# Fitting a nanobody to the quinol monooxygenase YgiN

The site on YgiN, a quinol monooxygenase from Bacillales, posed a problem of mixed chemistry. Its helices and strands set acidic and basic side chains beside hydrophobic ones, so a binder had to cover nonpolar surface without stranding buried charges.

Target sequence: MLTIIAKMIAKEGKEEETFQVLKKLIKPTQEEDGNILYNLHRQPDNPKAFFFYEVWASEEAFQAHTQSEHILRYREKMSDLLDEREVYPLSKID

Starting nanobody: DVQLVESGGGLVQPGGSLRLSCAASESILRRNHMAWYRQGPGEQRELVAVIWLSGSTNYADSVKGRFTISRDNAKNMVYLLMSNLRPEDTAVYYCNRFDAIPWGQGTQVTVSS

All structures and binding outcomes were computed, and none was tested by experiment. Residues were numbered sequentially along each chain, without an antibody numbering scheme. Each design was built on and compared with the template, the best binder so far.

## Design 1

The binder received proline in place of Phe98, a CDR3 residue that had rested on target Thr66. It was predicted to engage the target far less tightly than the template. No reliable pose emerged, perhaps because proline constrained the loop and removed a backbone NH.

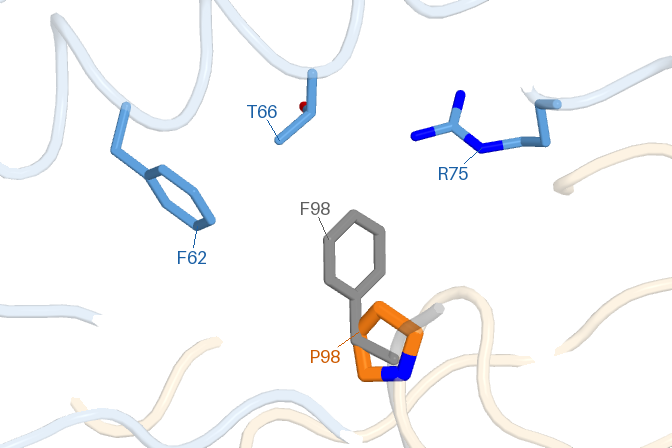
Proline in place of Phe98, overlaid on the template's pose near target Phe62, Thr66 and Arg75, with the old side chain gray, the new orange and the target blue. Each close-up shows one of several predicted models, with close polar atoms joined by dashes; the text counts only contacts that most of the models share.

## Design 2

Leucine went in place of Pro102, which had only grazed target Asp83 from CDR3. This left the predicted hold far looser, with no dependable pose. The proline may have mattered for loop shape more than for contact.

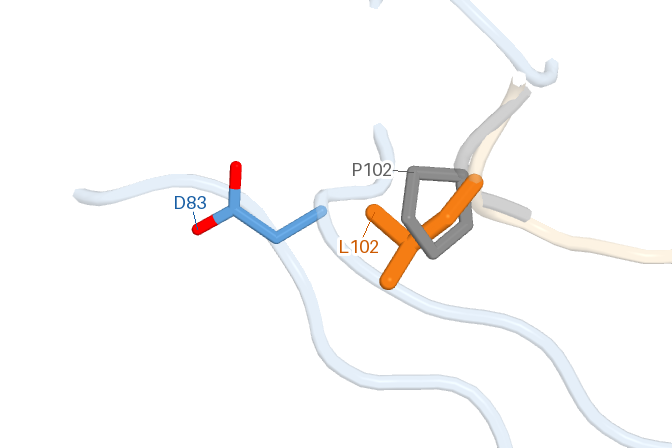
Leucine in place of Pro102, overlaid on the template's pose near target Asp83.

## Design 3

Logged asparagine in place of Gly55, a CDR2 residue without steady target contact, and leucine in place of Phe98, which had touched target Thr66. Predicted affinity improved greatly, and this became the template.

Asn55 made no steady contact either, while Leu98 packed against target Phe62 and formed a backbone hydrogen bond to Arg85. Binder Trp52 gained target Leu2, and binder Asp99 traded its Arg85 salt bridge for packing on Met78. The smaller leucine may have let CDR3 settle better, though neither mutation was tested alone.

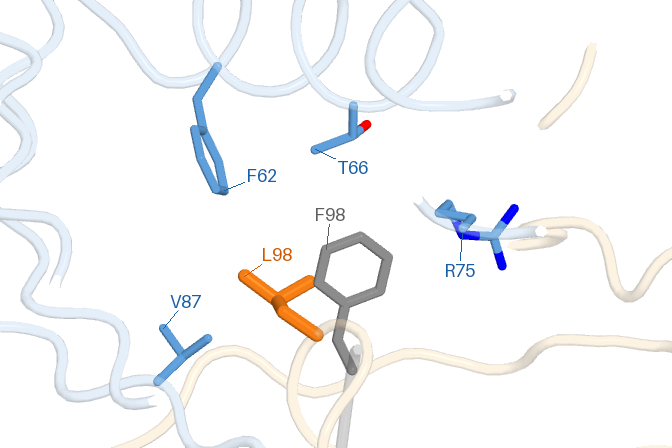
Leucine in place of Phe98, with target Phe62, Thr66, Arg75 and Val87.

## Design 4

This design carried tyrosine in place of Arg31, a CDR1 residue that had brushed target Pro89. It was predicted to bind far less tightly than the template. Tyrosine also only brushed Pro89, but binder His33 lost that proline and Trp52 lost target Leu2 and Glu59, suggesting an indirect disturbance.

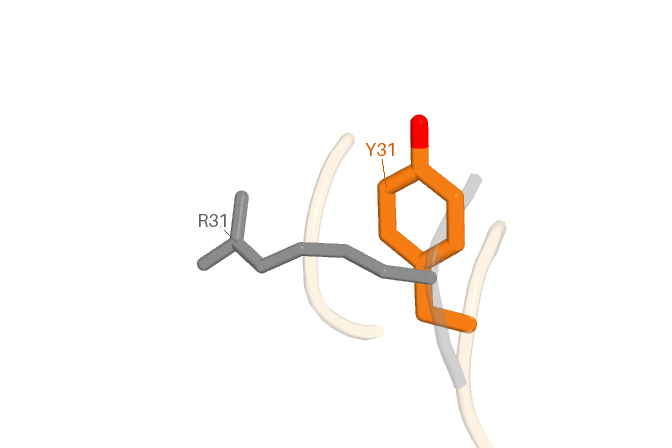
Tyrosine in place of Arg31, with no target residue close enough to draw.

## Design 5

CDR2 received tyrosine in place of Trp52, which had covered target Leu2, Glu59, Phe62 and Gln63, and isoleucine in place of Asn58, which had touched Gln63. The modelled hold became far looser.

The pose shifted. Tyr52 kept Gln63 and hydrogen-bonded to target Thr66 and Gln67, Ile58 met Gln67, and binder His33 and Leu53 left Pro89. The new polar contacts apparently could not replace the lost nonpolar packing.

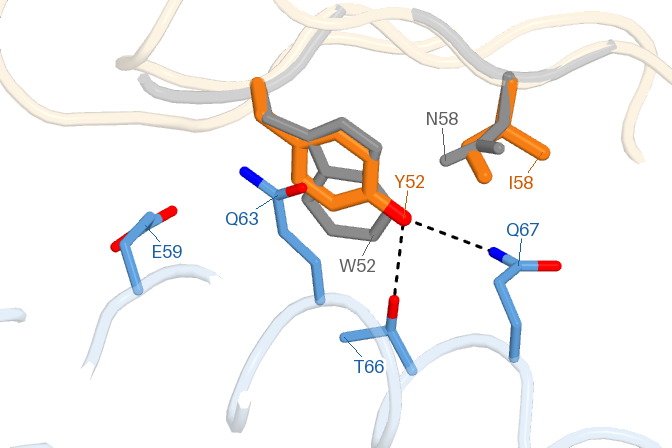
Tyrosine in place of Trp52 and isoleucine in place of Asn58, with the old binder overlaid on the new pose near target Glu59, Gln63, Thr66 and Gln67.

## Design 6

Logged glutamate in place of Leu53, which had packed on target Pro89, and proline in place of Ser54, which had hydrogen-bonded to target Glu59. Expected affinity worsened sharply, and no pose was credible. The pair removed a hydroxyl and put an acid near Glu59, either of which could have hurt.

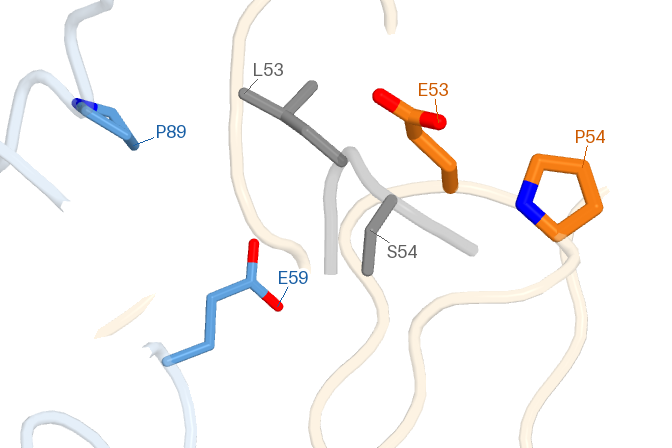
Glutamate in place of Leu53 and proline in place of Ser54, with target Glu59 and Pro89.

## Design 7

CDR3 took phenylalanine in place of Asp99 and serine in place of Ala100. The aspartate had salt-bridged target Arg75, packed on Met78 and made a backbone hydrogen bond to Arg85, which the alanine barely reached. This binder was predicted to engage far less tightly and found no reliable pose. Losing the charge partner of Arg75 was a plausible cause.

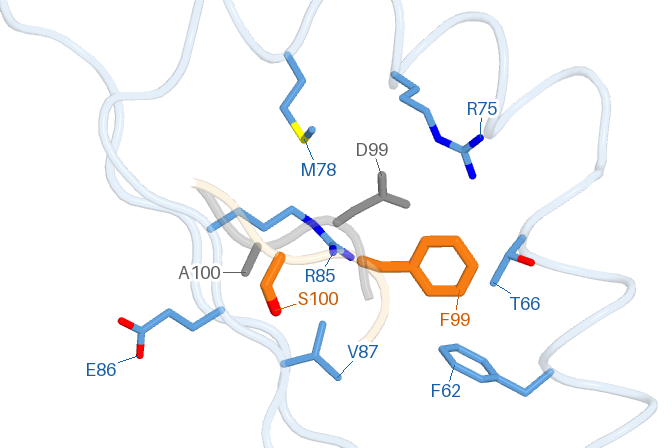
Phenylalanine in place of Asp99 and serine in place of Ala100, with target residues including Arg75, Met78 and Arg85.

## Design 8

Asparagine went in place of Arg97, then only just touching target Glu86, and tyrosine in place of Ile101. That CDR3 isoleucine had packed against target Met78, Leu82, Glu84 and Arg85, pairing backbones with the last. The predicted hold was far looser, without a trustworthy pose. Tyrosine may have been too bulky, though the lost positive charge could also have mattered.

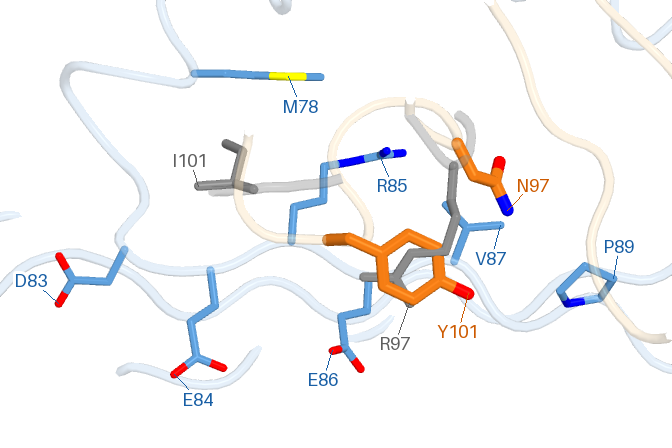
Tyrosine in place of Ile101 and asparagine in place of Arg97, overlaid on the template's pose near target Met78, Glu84, Arg85 and Glu86.

## Design 9

Logged valine in place of Leu53, the neighbor of target Pro89, and alanine in place of Asp99, the partner of target Arg75. Computed affinity worsened greatly, with no convincing pose. Both large and small replacements for Asp99 had now fared poorly, consistent with a need for its charge, though each came with a second mutation.

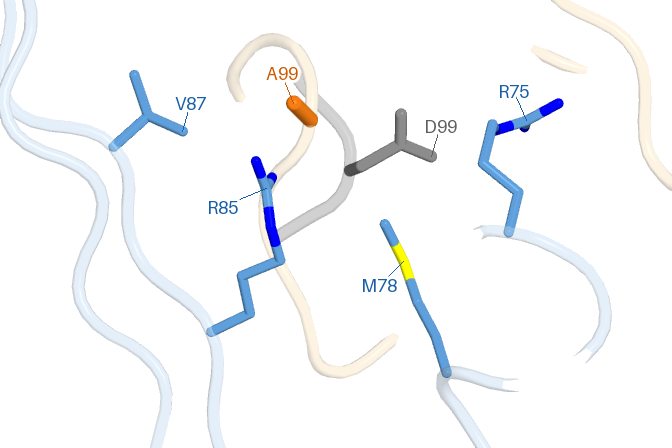
Alanine in place of Asp99, overlaid on the template's pose near target Arg75, Met78, Arg85 and Val87.

## Design 10

The binder bore histidine in place of Ser56, which had hydrogen-bonded from CDR2 to target Glu59. It was predicted to engage far less tightly than the template. Histidine kept that bond, so the contacts did not explain the drop.

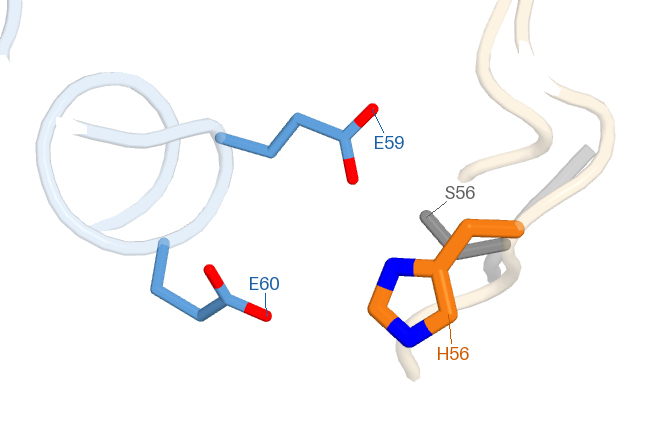
Histidine in place of Ser56, with target Glu59 and Glu60.

## Design 11

Valine again went in place of Leu53, beside target Pro89, now with lysine in place of Ile101, which had lain against target Met78 and Leu82. The modelled hold was far looser and the pose unresolved. Lysine probably suited that nonpolar patch poorly, but the valine could not be cleared of blame.

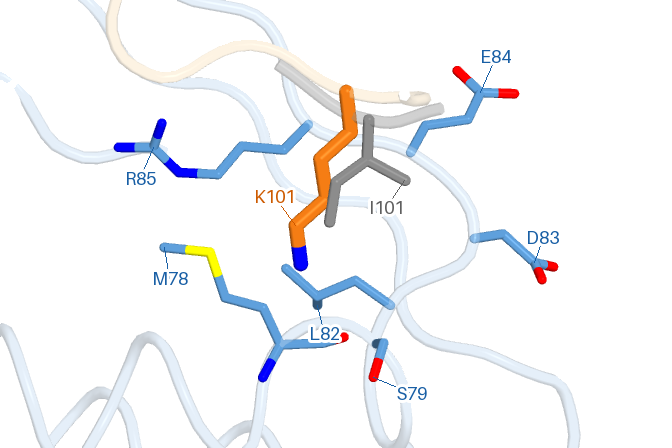
Lysine in place of Ile101, overlaid on the template's pose near target Met78, Leu82, Glu84 and Arg85.

## Design 12

Logged phenylalanine in place of His33, which had packed on target Pro89 from CDR1. Predicted affinity improved, and the design became the template.

The pose shifted, and Phe33 reached target Ile4 and Phe62 as well as Pro89. A nonpolar ring probably suited this hydrophobic cluster better than imidazole. Binder residues 53 and 54 gained backbone hydrogen bonds to target Glu59 as Ser56 lost its bond there. Binder Trp52 exchanged Leu2 for Thr66, and Leu98 left Phe62.

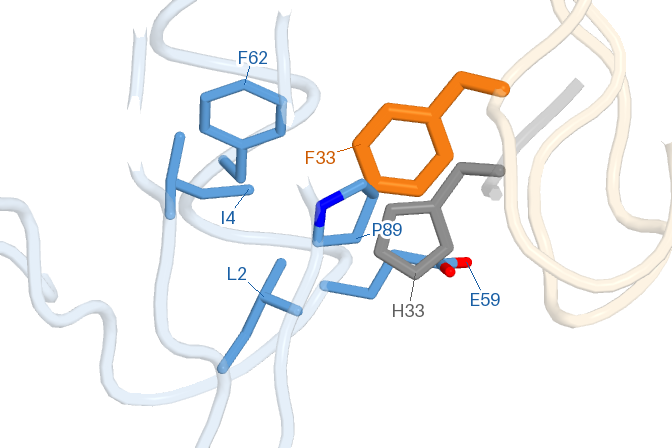
Phenylalanine in place of His33, with target Leu2, Ile4, Glu59, Phe62 and Pro89.

## Design 13

This binder had valine in place of Phe33, giving up the ring against target Ile4, Phe62 and Pro89, and lysine in place of Leu98, which now only skimmed target Thr66, Arg85 and Val87. It was predicted to engage far less tightly. Val33 merely grazed target Glu59, while Lys98 hydrogen-bonded to Thr66 but sat near the like charge of Arg75. Lost packing and repulsion may both have contributed.

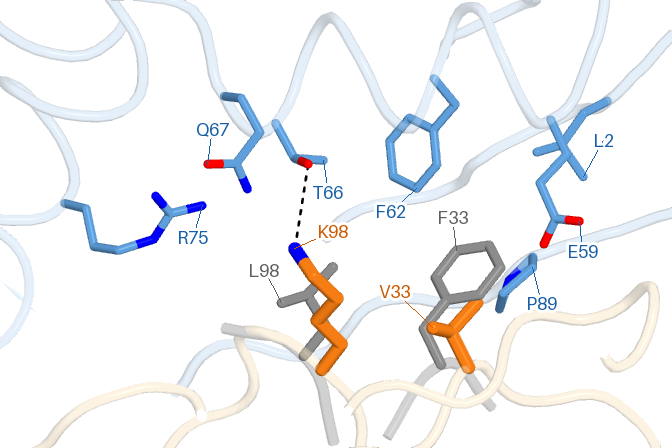
Valine in place of Phe33 and lysine in place of Leu98, with target residues including Phe62, Thr66, Arg75 and Pro89.

## Design 14

Tyrosine went in place of Trp52, which had spanned target Glu59, Phe62, Gln63 and Thr66, and aspartate in place of Arg97, by now salt-bridged to target Glu86. The predicted hold became far looser, with no reliable pose. A smaller ring and an acid facing an acid were both plausible causes.

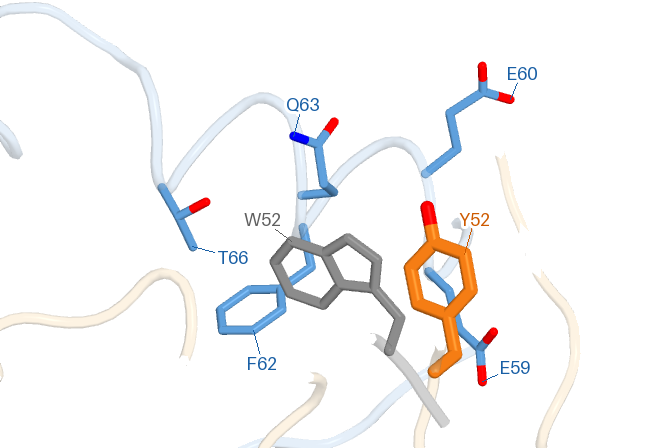
Tyrosine in place of Trp52, with target Glu59, Glu60, Phe62, Gln63 and Thr66.

## Design 15

Logged tyrosine in place of Arg31, at the edge of target Pro89, and phenylalanine in place of Leu53, which had packed on Pro89 and bonded through its backbone to Glu59. Expected affinity worsened greatly. Both positions kept their contacts, but binder Trp52 lost target Thr66 and Asn58 lost its hydrogen bond to Gln67. Tyr31 had been costly alone in Design 4, so the effect of Phe53 remained unclear.

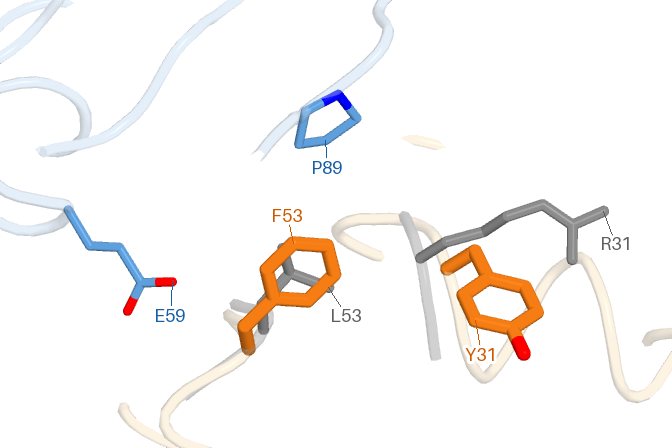
Phenylalanine in place of Leu53 and tyrosine in place of Arg31, with target Glu59 and Pro89.

## Design 16

The binder took glycine in place of Ser56, now hydrogen-bonded to target Gln63, and phenylalanine in place of Leu98, which had only skimmed the target. It was predicted to engage less tightly than the template.

Gly56 made no steady contact. Phe98 returned to target Thr66, and binder Asp99 regained its Arg85 salt bridge but lost Met78, reversing the trade in Design 3. Either that reversal or the missing hydroxyl could have been responsible.

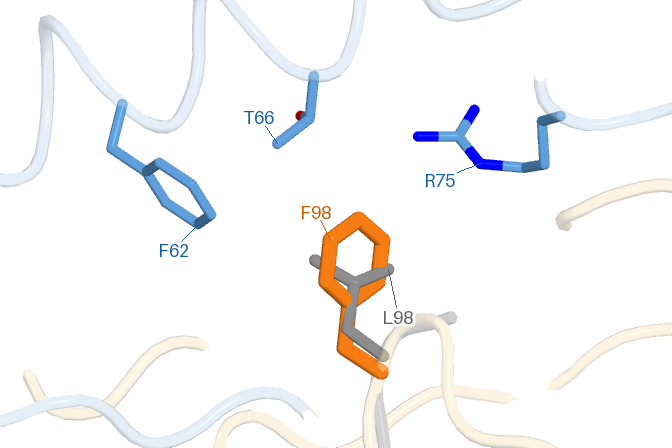
Phenylalanine in place of Leu98, with target Phe62, Thr66 and Arg75.

## Design 17

Phenylalanine went in place of Asn32, which had barely reached target Val87 from CDR1, and serine in place of Asn58, which had hydrogen-bonded to target Gln67. The predicted hold was tighter, making this the template.

Phe32 packed on target Glu86 and Tyr88, binder Phe33 added Glu59, and Ser58 only brushed Gln63. Wider coverage of the target strand probably outweighed the lost hydrogen bond, although the mutations were not separated.

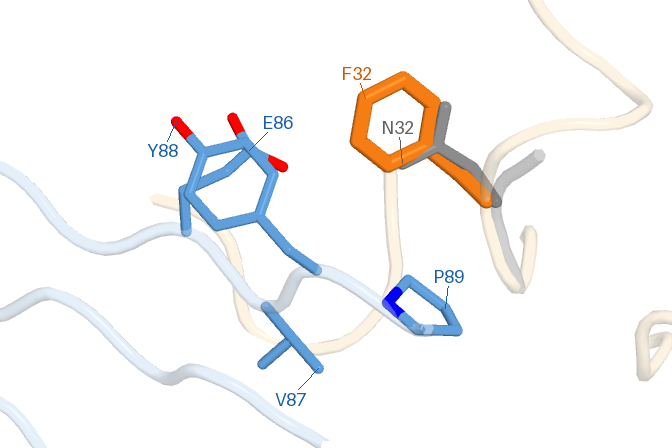
Phenylalanine in place of Asn32, with target Glu86, Val87, Tyr88 and Pro89.

## Design 18

Logged threonine in place of Ser56, the hydrogen-bond partner of target Gln63. Predicted affinity was roughly maintained, and the template kept its serine. Threonine preserved the bond, suggesting that either small hydroxyl side chain could serve.

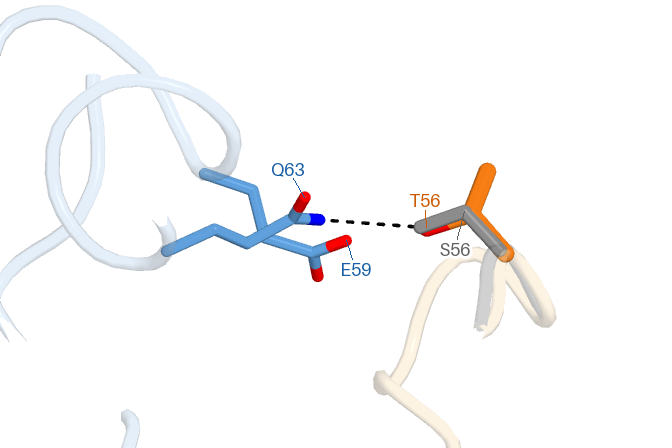
Threonine in place of Ser56, with target Glu59 and Gln63.

## What the target wanted

Design 17 was the best overall, carrying Phe32, Phe33, Asn55, Ser58 and Leu98. Its interface was modelled with confidence, and its predicted binding far exceeded that of the start.

Final nanobody: DVQLVESGGGLVQPGGSLRLSCAASESILRRFFMAWYRQGPGEQRELVAVIWLSNSTSYADSVKGRFTISRDNAKNMVYLLMSNLRPEDTAVYYCNRLDAIPWGQGTQVTVSS

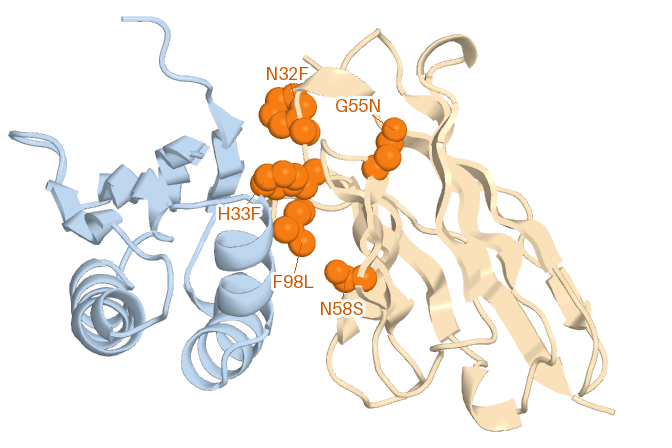
The final complex, with the target pale blue, the binder pale orange and side chains that differ from the start as orange spheres.

The predictions favored aromatic coverage: binder Phe33 on target Ile4, Phe62 and Pro89, Trp52 along the helix from Glu59 to Thr66, and probably Phe32 on Tyr88. They favored keeping binder Leu53 on Pro89, Ile101 on Met78 and Leu82, and leucine at 98. Polar anchors completed the interface, with binder Asp99 opposite Arg75, Arg97 opposite Glu86, CDR3 backbone bonds to Arg85, and small hydroxyl side chains at 54 and 56 for Glu59 and Gln63.

Single mutations argued against proline at binder position 98, leucine at 102, tyrosine at 31 and histidine at 56. Less certainly, paired mutations argued against shrinking the rings at 33 or 52, removing the charges at 97 or 99, and adding charge at 53, 98 or 101.